# A nanobody against a UPF0033 domain: the interface, mutation by mutation

An asparagine stood at the start of an exposed β-strand, its amide able both to donate and to accept hydrogen bonds. It belonged to the target, a UPF0033 domain-containing protein from Thermodesulfobacteriota, against which a nanobody was varied in successive trials. Every structure and binding verdict here was computed, not measured.

Target sequence: MKRIDARGLSCPQPVVLTQKELKEKFNVLEVIVDNEVSKENILRLVKRNGMNAALRKEGDDIVITIEK

Starting nanobody: EVQLLESGGGLVQAGDSLRLSCAASGRTISSFAVGWFRQAPGKEREFVAAISGRSGSTYYADSVKGRFTISRDNAKNTVYLQMNSLKPEDTAIYYCAADRIYVEDSPMKEEDVDYWGQGTQVTVSS

Computed backbone of the complex, before any changes:
Amino acid sequence: MKRIDARGLSCPQPVVLTQKELKEKFNVLEVIVDNEVSKENILRLVKRNGMNAALRKEGDDIVITIEK
Amino acid sequence: EVQLLESGGGLVQAGDSLRLSCAASGRTISSFAVGWFRQAPGKEREFVAAISGRSGSTYYADSVKGRFTISRDNAKNTVYLQMNSLKPEDTAIYYCAADRIYVEDSPMKEEDVDYWGQGTQVTVSS
Repeated sequence: MKRIDARGLSCPQPVVLTQKELKEKFNVLEVIVDNEVSKENILRLVKRNGMNAALRKEGDDIVITIEK
Repeated sequence: EVQLLESGGGLVQAGDSLRLSCAASGRTISSFAVGWFRQAPGKEREFVAAISGRSGSTYYADSVKGRFTISRDNAKNTVYLQMNSLKPEDTAIYYCAADRIYVEDSPMKEEDVDYWGQGTQVTVSS
């Protein structure tokens, strides 16, 4: 499992980092964000790539678990 | 492409149990969230239960909590809905649904469902 902690990063860094990892081989990618805008942009990226995601809250953070 | 086929519906009496199955074909659904919806005659389709793909986290509508259990068997590419203590109010067509993007611990949103099954009738007589 690969993990990206994108909390505290300015737009568009959370999406850029995620997109870079989606181009690599992975079984499960976990991305942690701290705002709704980053969440929404990552979800659009996941959908565009035909992938699956589950979201959960951890305190004020949002954890996005992505699978191919 | 995913194809979902529900089975296990039928006519039963109040208090009985039924187990519905949702068998997937086309590709594995282990990473999909899978849910059940139901539609009674003259009513809008409503959320019943969902199970997350990776975590297996489950969520239930208040009207079925404690009576229904959703489960997943990835080896058979199948999701189940165990329905205990059935009531006449549970009478409906039950639909299996699969969703690529799911917020855990919340109802599955009907408008975001990617694949639907054909439905199976459950009728509970008093």

Residues were numbered sequentially along each chain, without an antibody numbering scheme. The asparagine was target Asn52, and the nanobody's CDR1 rested on it. CDR2 reached target Val28 and Glu67, while CDR3 paired with the strand at target Ala53 and Leu55 and touched a neighboring helix. Each trial mutated the current lead, the best design so far, and was judged against it.

## CDR1 and CDR2 around target Asn52 and Glu67

Trial 1 changed Ser31 to Asn in CDR1 and gave a poorer predicted binder. The serine had hydrogen-bonded to target Asn52 through both backbone and side chain, and had packed on Asn52 and Glu67. The longer asparagine reached the backbone of target Lys68 but gave up the side-chain bond to Asn52 and the contact with Glu67.

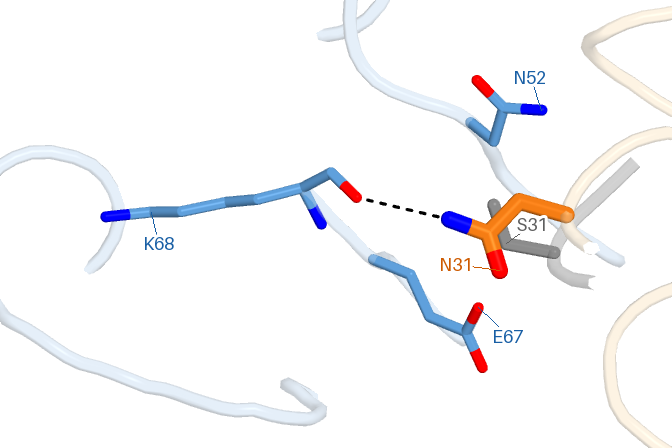
Ser31 to Asn near target Asn52, Glu67 and Lys68, with the old side chain gray, the new one orange and target residues blue. Each close-up shows one of several predicted models, with close polar atoms joined by dashes; the text follows the consensus of the predictions, so the two can differ.

In trial 2, Phe32 to Ser was predicted to bind far worse. The phenylalanine had lain against target Asn52, and without it no reliable complex could be modelled. A small hydroxyl side chain probably could not replace the ring's broad surface.

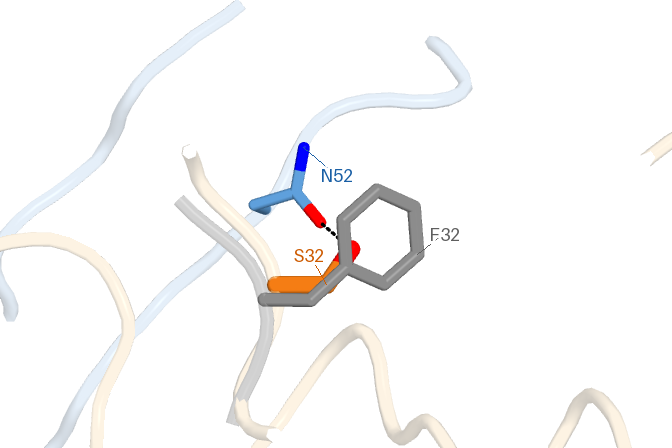
Phe32 to Ser beside target Asn52.

Arg54 to Lys, in CDR2, came out far behind in the prediction in trial 3. The arginine had packed on target Val28 and Glu67 and formed a salt bridge with the latter. Lysine preserved the charge, yet its placement was uncertain, suggesting that the reach and flat shape of the guanidinium group also mattered.

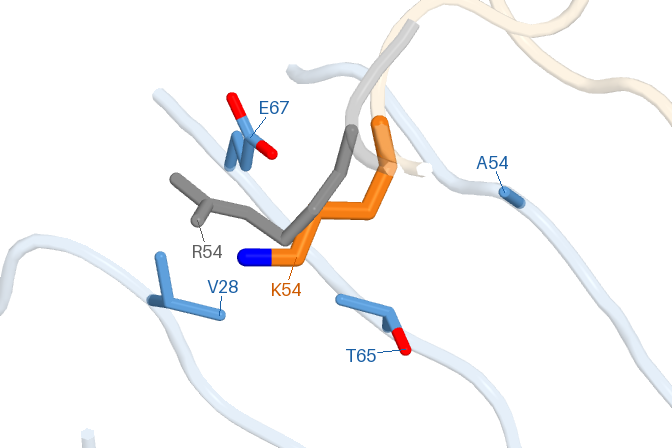
Arg54 to Lys with target Val28, Ala54, Thr65 and Glu67.

Trial 4, Ser52 to Lys in CDR2, was predicted to improve binding greatly and became the current lead. The serine had only grazed target Ala54, and the lysine made no persistent contact. Elsewhere, binder Arg27 gained a hydrogen bond to target Asn52, Arg100 gained one to the backbone of target Met51, and Tyr102 settled on Ala54. The effect may have been indirect, since the lysine's own contacts did not explain it.

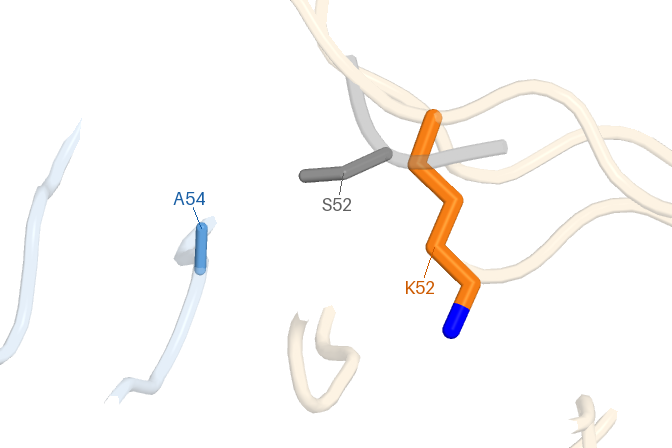
Binder Ser52 to Lys near target Ala54.

Trial 5 took Arg54 to Trp and produced a much poorer predicted binder. The indole covered target Val28, Thr65 and Glu67 but could not form arginine's salt bridge. Wider packing apparently did not compensate for leaving the carboxylate without its partner.

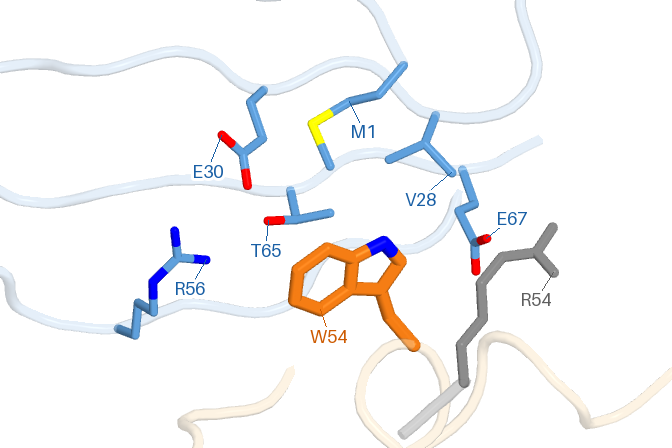
Arg54 to Trp among target residues including Val28, Thr65 and Glu67.

Trial 6 combined Ser31 to Thr with Ala33 to Gly and was computed to be unfavorable. Threonine retained serine's hydrogen bonds to target Asn52 but no longer packed on it, while position 33 had no stable contact before or after. Either the added methyl group or a more flexible loop could have been responsible.

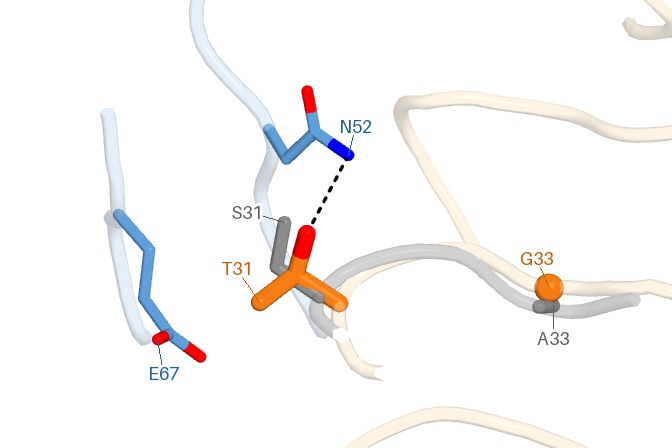
Ser31 to Thr and Ala33 to Gly near target Asn52 and Glu67.

Phe32 to Gly, in trial 7, was predicted to impair binding severely. Glycine scarcely reached target Asn52, and both Arg27 and the backbone of Ser31 lost their hydrogen bonds to it. New contacts, including a salt bridge from binder Asp114 to target Lys47, did not make up the difference. The ring seemed to have supported its CDR1 neighbors.

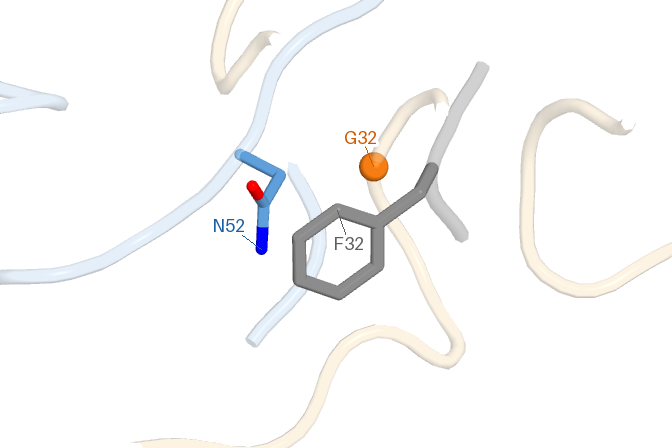
Phe32 to Gly beside target Asn52.

With Ser31 to Glu, trial 8 was also predicted to bind far worse. Of serine's contacts, only the backbone bond to target Asn52 survived. Binder Phe32 also came off Asn52, and Val103 off target Leu55. A long acidic side chain was plausibly repelled by nearby target Glu67.

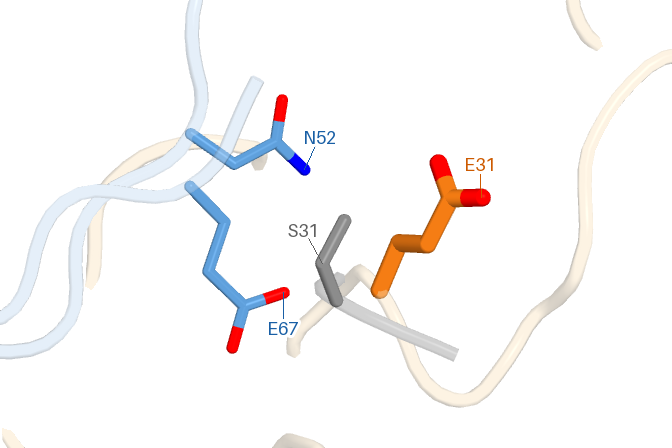
Ser31 to Glu with target Asn52 and Glu67.

## The helix, the strand and the loops facing them

Trial 9 paired Arg54 to Gly with Ile101 to Glu in CDR3, and came out far behind in the prediction, with no dependable binding geometry. It removed the salt bridge to target Glu67 and put a charge where isoleucine had packed on Leu43, Val46 and Lys47 of the target helix. Both changes looked costly, but their shares could not be separated.

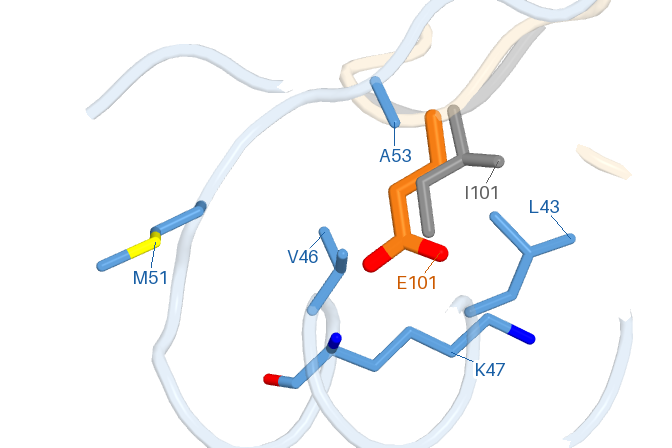
Ile101 to Glu, laid onto the earlier design's pose, with target Leu43, Val46, Lys47, Met51 and Ala53.

In trial 10, Arg27 to Lys and Tyr102 to Arg left predicted binding about the same, and neither was kept. Lys27 bonded to the backbone of target Gly50 instead of to Asn52. Arg102 preserved tyrosine's backbone pairing and its packing on target Ala54, and added a salt bridge to Glu67. Binder Asp99 paired with target Lys47, but Ser31 and Arg54 stopped packing on Glu67, so gains and losses may have cancelled.

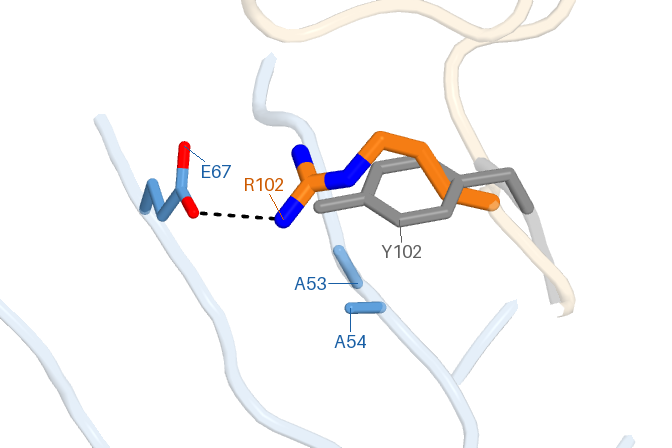
Tyr102 to Arg with target Ala53, Ala54 and Glu67.

Trial 11, Phe32 to Ile, was computed to be strongly unfavorable. Isoleucine still touched target Asn52, but neighboring Ser31 lost its backbone bond and packing there. Hydrophobicity alone seemed insufficient, pointing to a need for the ring's shape.

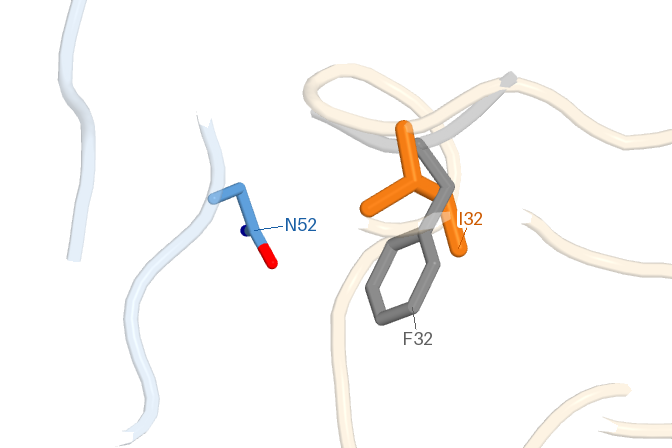
Phe32 to Ile beside target Asn52.

Val103 to Trp gave a better predicted binder in trial 12 and was carried forward. Valine had touched only target Leu55, whereas the indole spread across Leu55, Arg56, Lys57 and Ile62. Binder Arg54 also picked up target Thr65. The larger ring probably buried nonpolar surface that valine had left open.

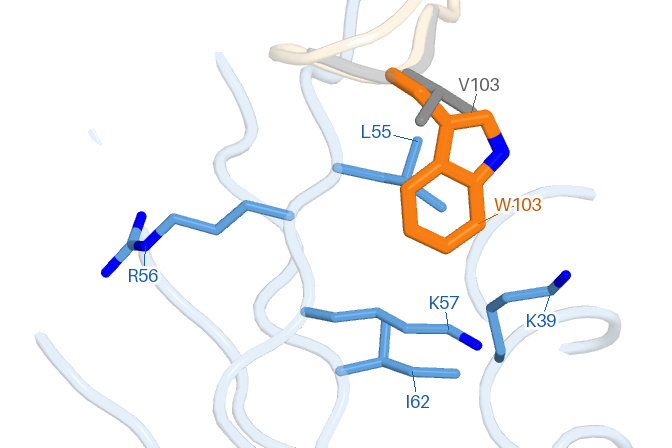
Val103 to Trp with target Lys39, Leu55, Arg56, Lys57 and Ile62.

Trial 13 introduced Tyr102 to Phe and Glu104 to Tyr, which together were predicted to improve binding and became the current lead. Both positions kept their backbone bonds to the strand and their packing on target Ala54. Position 104 lost contact with target Arg56, and binder Arg54 with target Thr65. A less polar covering for Ala54 may have helped, though the contacts showed no gain and neither mutation was tested alone.

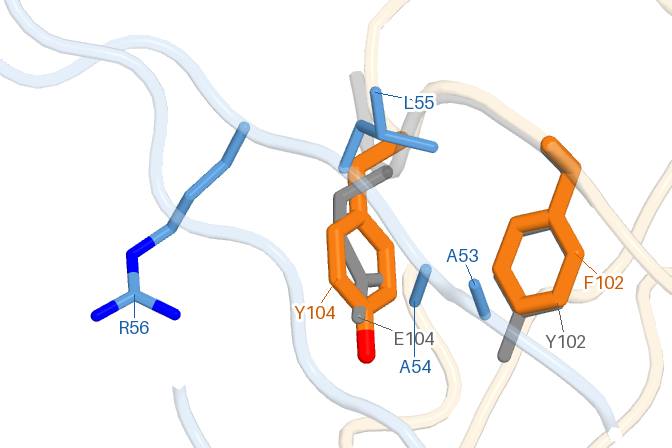
Tyr102 to Phe and Glu104 to Tyr along target Ala53, Ala54, Leu55 and Arg56.

Phe102 to Gln with Tyr104 to Arg, in trial 14, was predicted to bind much worse and yielded no trustworthy complex. Flexible polar side chains replaced both rings over target Ala54. Because position 102 had accepted arginine in trial 10, a positive charge at 104 near target Arg56 was one suspect, though an unproven one.

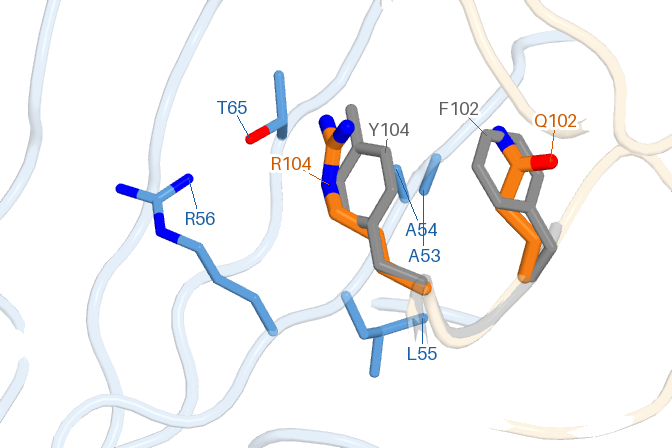
Phe102 to Gln and Tyr104 to Arg with target Ala53, Ala54, Leu55, Arg56 and Thr65.

Trial 15 joined Ser31 to Gly with Tyr104 to Asp and gave a far poorer predicted binder. Glycine lost serine's hydrogen bonds and hardly met target Asn52. The short aspartate kept the backbone bond to target Leu55 but no longer covered Ala54. Either loss could have dominated.

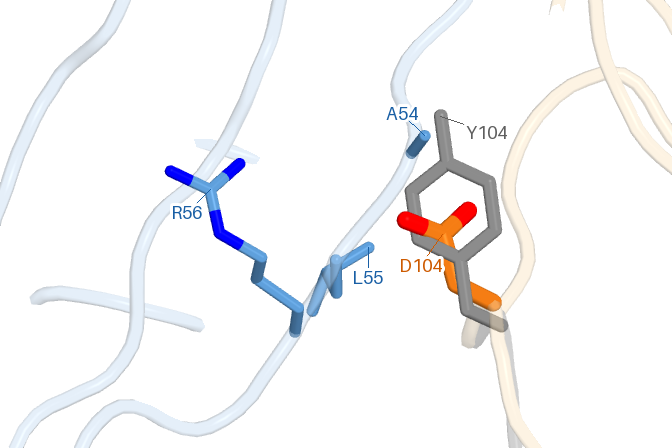
Tyr104 to Asp with target Ala54, Leu55 and Arg56.

Arg100 to Ile was computed to be highly unfavorable in trial 16. Isoleucine maintained the backbone pairing with target Ala53 and still touched Asn52, but lost arginine's packing on Gly50 and its bond to the Met51 backbone. Binder Arg27 and Ser31 also lost contacts with Asn52. This target loop appeared to favor a long hydrogen-bond donor.

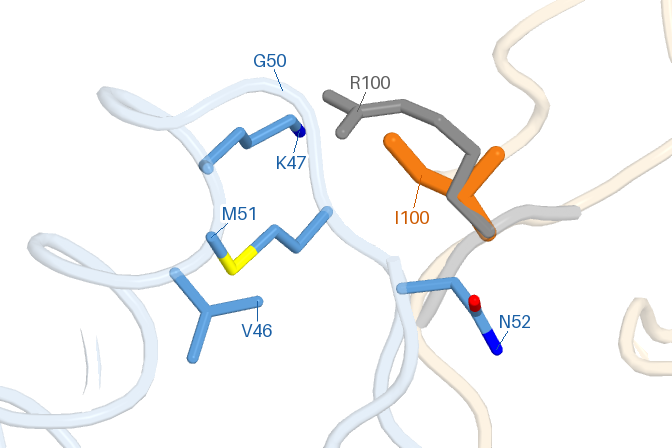
Arg100 to Ile with target Val46, Lys47, Gly50, Met51 and Asn52.

## The CDR1 pair on target Asn52

In trial 17, Ser31 to Phe and Phe32 to Met came out behind in the prediction. Phe31 packed on target Asn52 and Glu67 without serine's hydrogen bonds, and Met32 only brushed Asn52. Binder Arg54 lost its packing on target Val28 and Glu67. Shifting the ring by one position apparently did not reproduce the original fit.

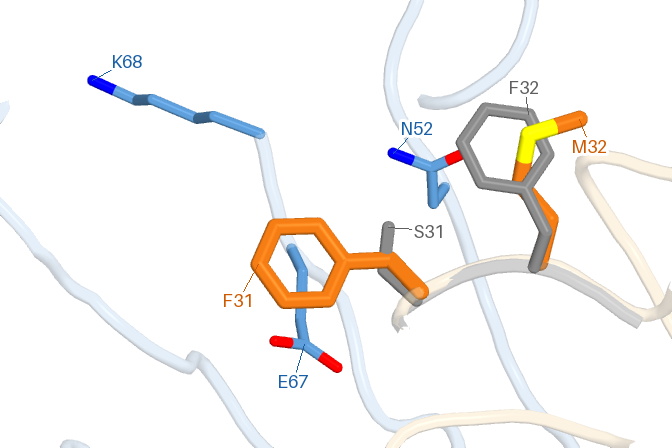
Ser31 to Phe and Phe32 to Met with target Asn52, Glu67 and Lys68.

Trial 18, Ser31 to Asn with Phe32 to Tyr, made little difference to predicted binding, so the current lead stood. Asn31 again lacked serine's side-chain bond to target Asn52, while tyrosine packed there as phenylalanine had. Asparagine alone had been unfavorable in trial 1, so tyrosine may have offset it, although the lead had changed in between.

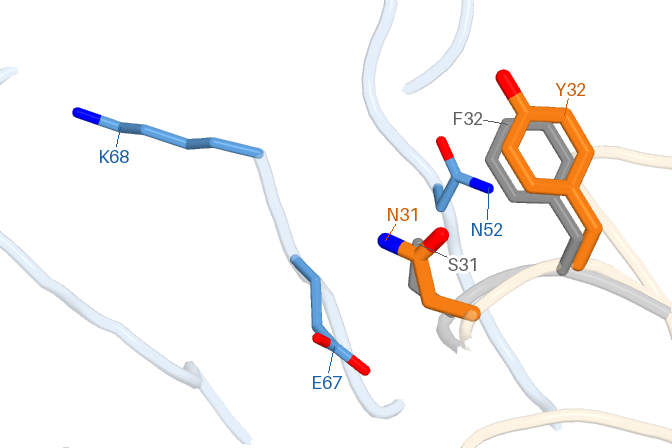
Ser31 to Asn and Phe32 to Tyr with target Asn52, Glu67 and Lys68.

## What the target wanted from a binder

The best design came from trial 13 and carried Ser52 to Lys, Tyr102 to Phe, Val103 to Trp and Glu104 to Tyr. It was a far better predicted binder than the starting nanobody, with a confidently modelled interface.

Final sequence: EVQLLESGGGLVQAGDSLRLSCAASGRTISSFAVGWFRQAPGKEREFVAAIKGRSGSTYYADSVKGRFTISRDNAKNTVYLQMNSLKPEDTAIYYCAADRIFWYDSPMKEEDVDYWGQGTQVTVSS

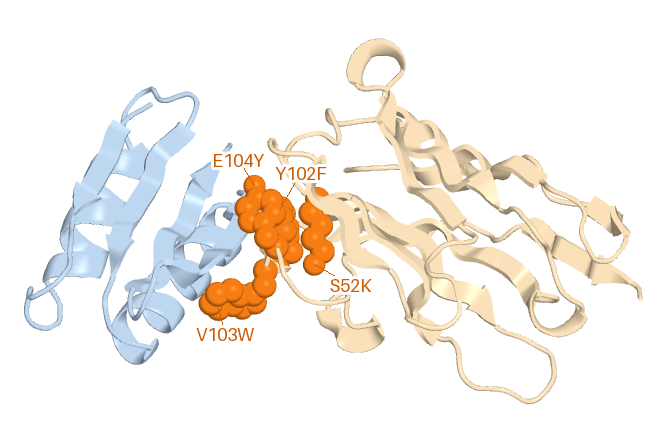
The final complex, with the target pale blue, the binder pale orange and side chains that differ from the start as orange spheres.

Around target Asn52, the predictions favored a small hydrogen-bonding serine at binder position 31, an aromatic ring at 32 and arginine at 100 to reach the preceding loop. They favored arginine at binder position 54 against target Glu67, and lysine at binder position 52 despite its lack of steady contact.

Along the strand, they favored CDR3 backbone pairing with target Ala53 and Leu55, rings at 102 and 104 over target Ala54, and tryptophan at 103 across the patch around target Leu55 and Ile62. Binder Ile101 supplied nonpolar packing on the helix, though it was never varied alone.

The predictions argued against an acid at 31, a small or aliphatic residue at 32, and the replacements tried for Arg54 and Arg100, even when lysine at 54 conserved the charge.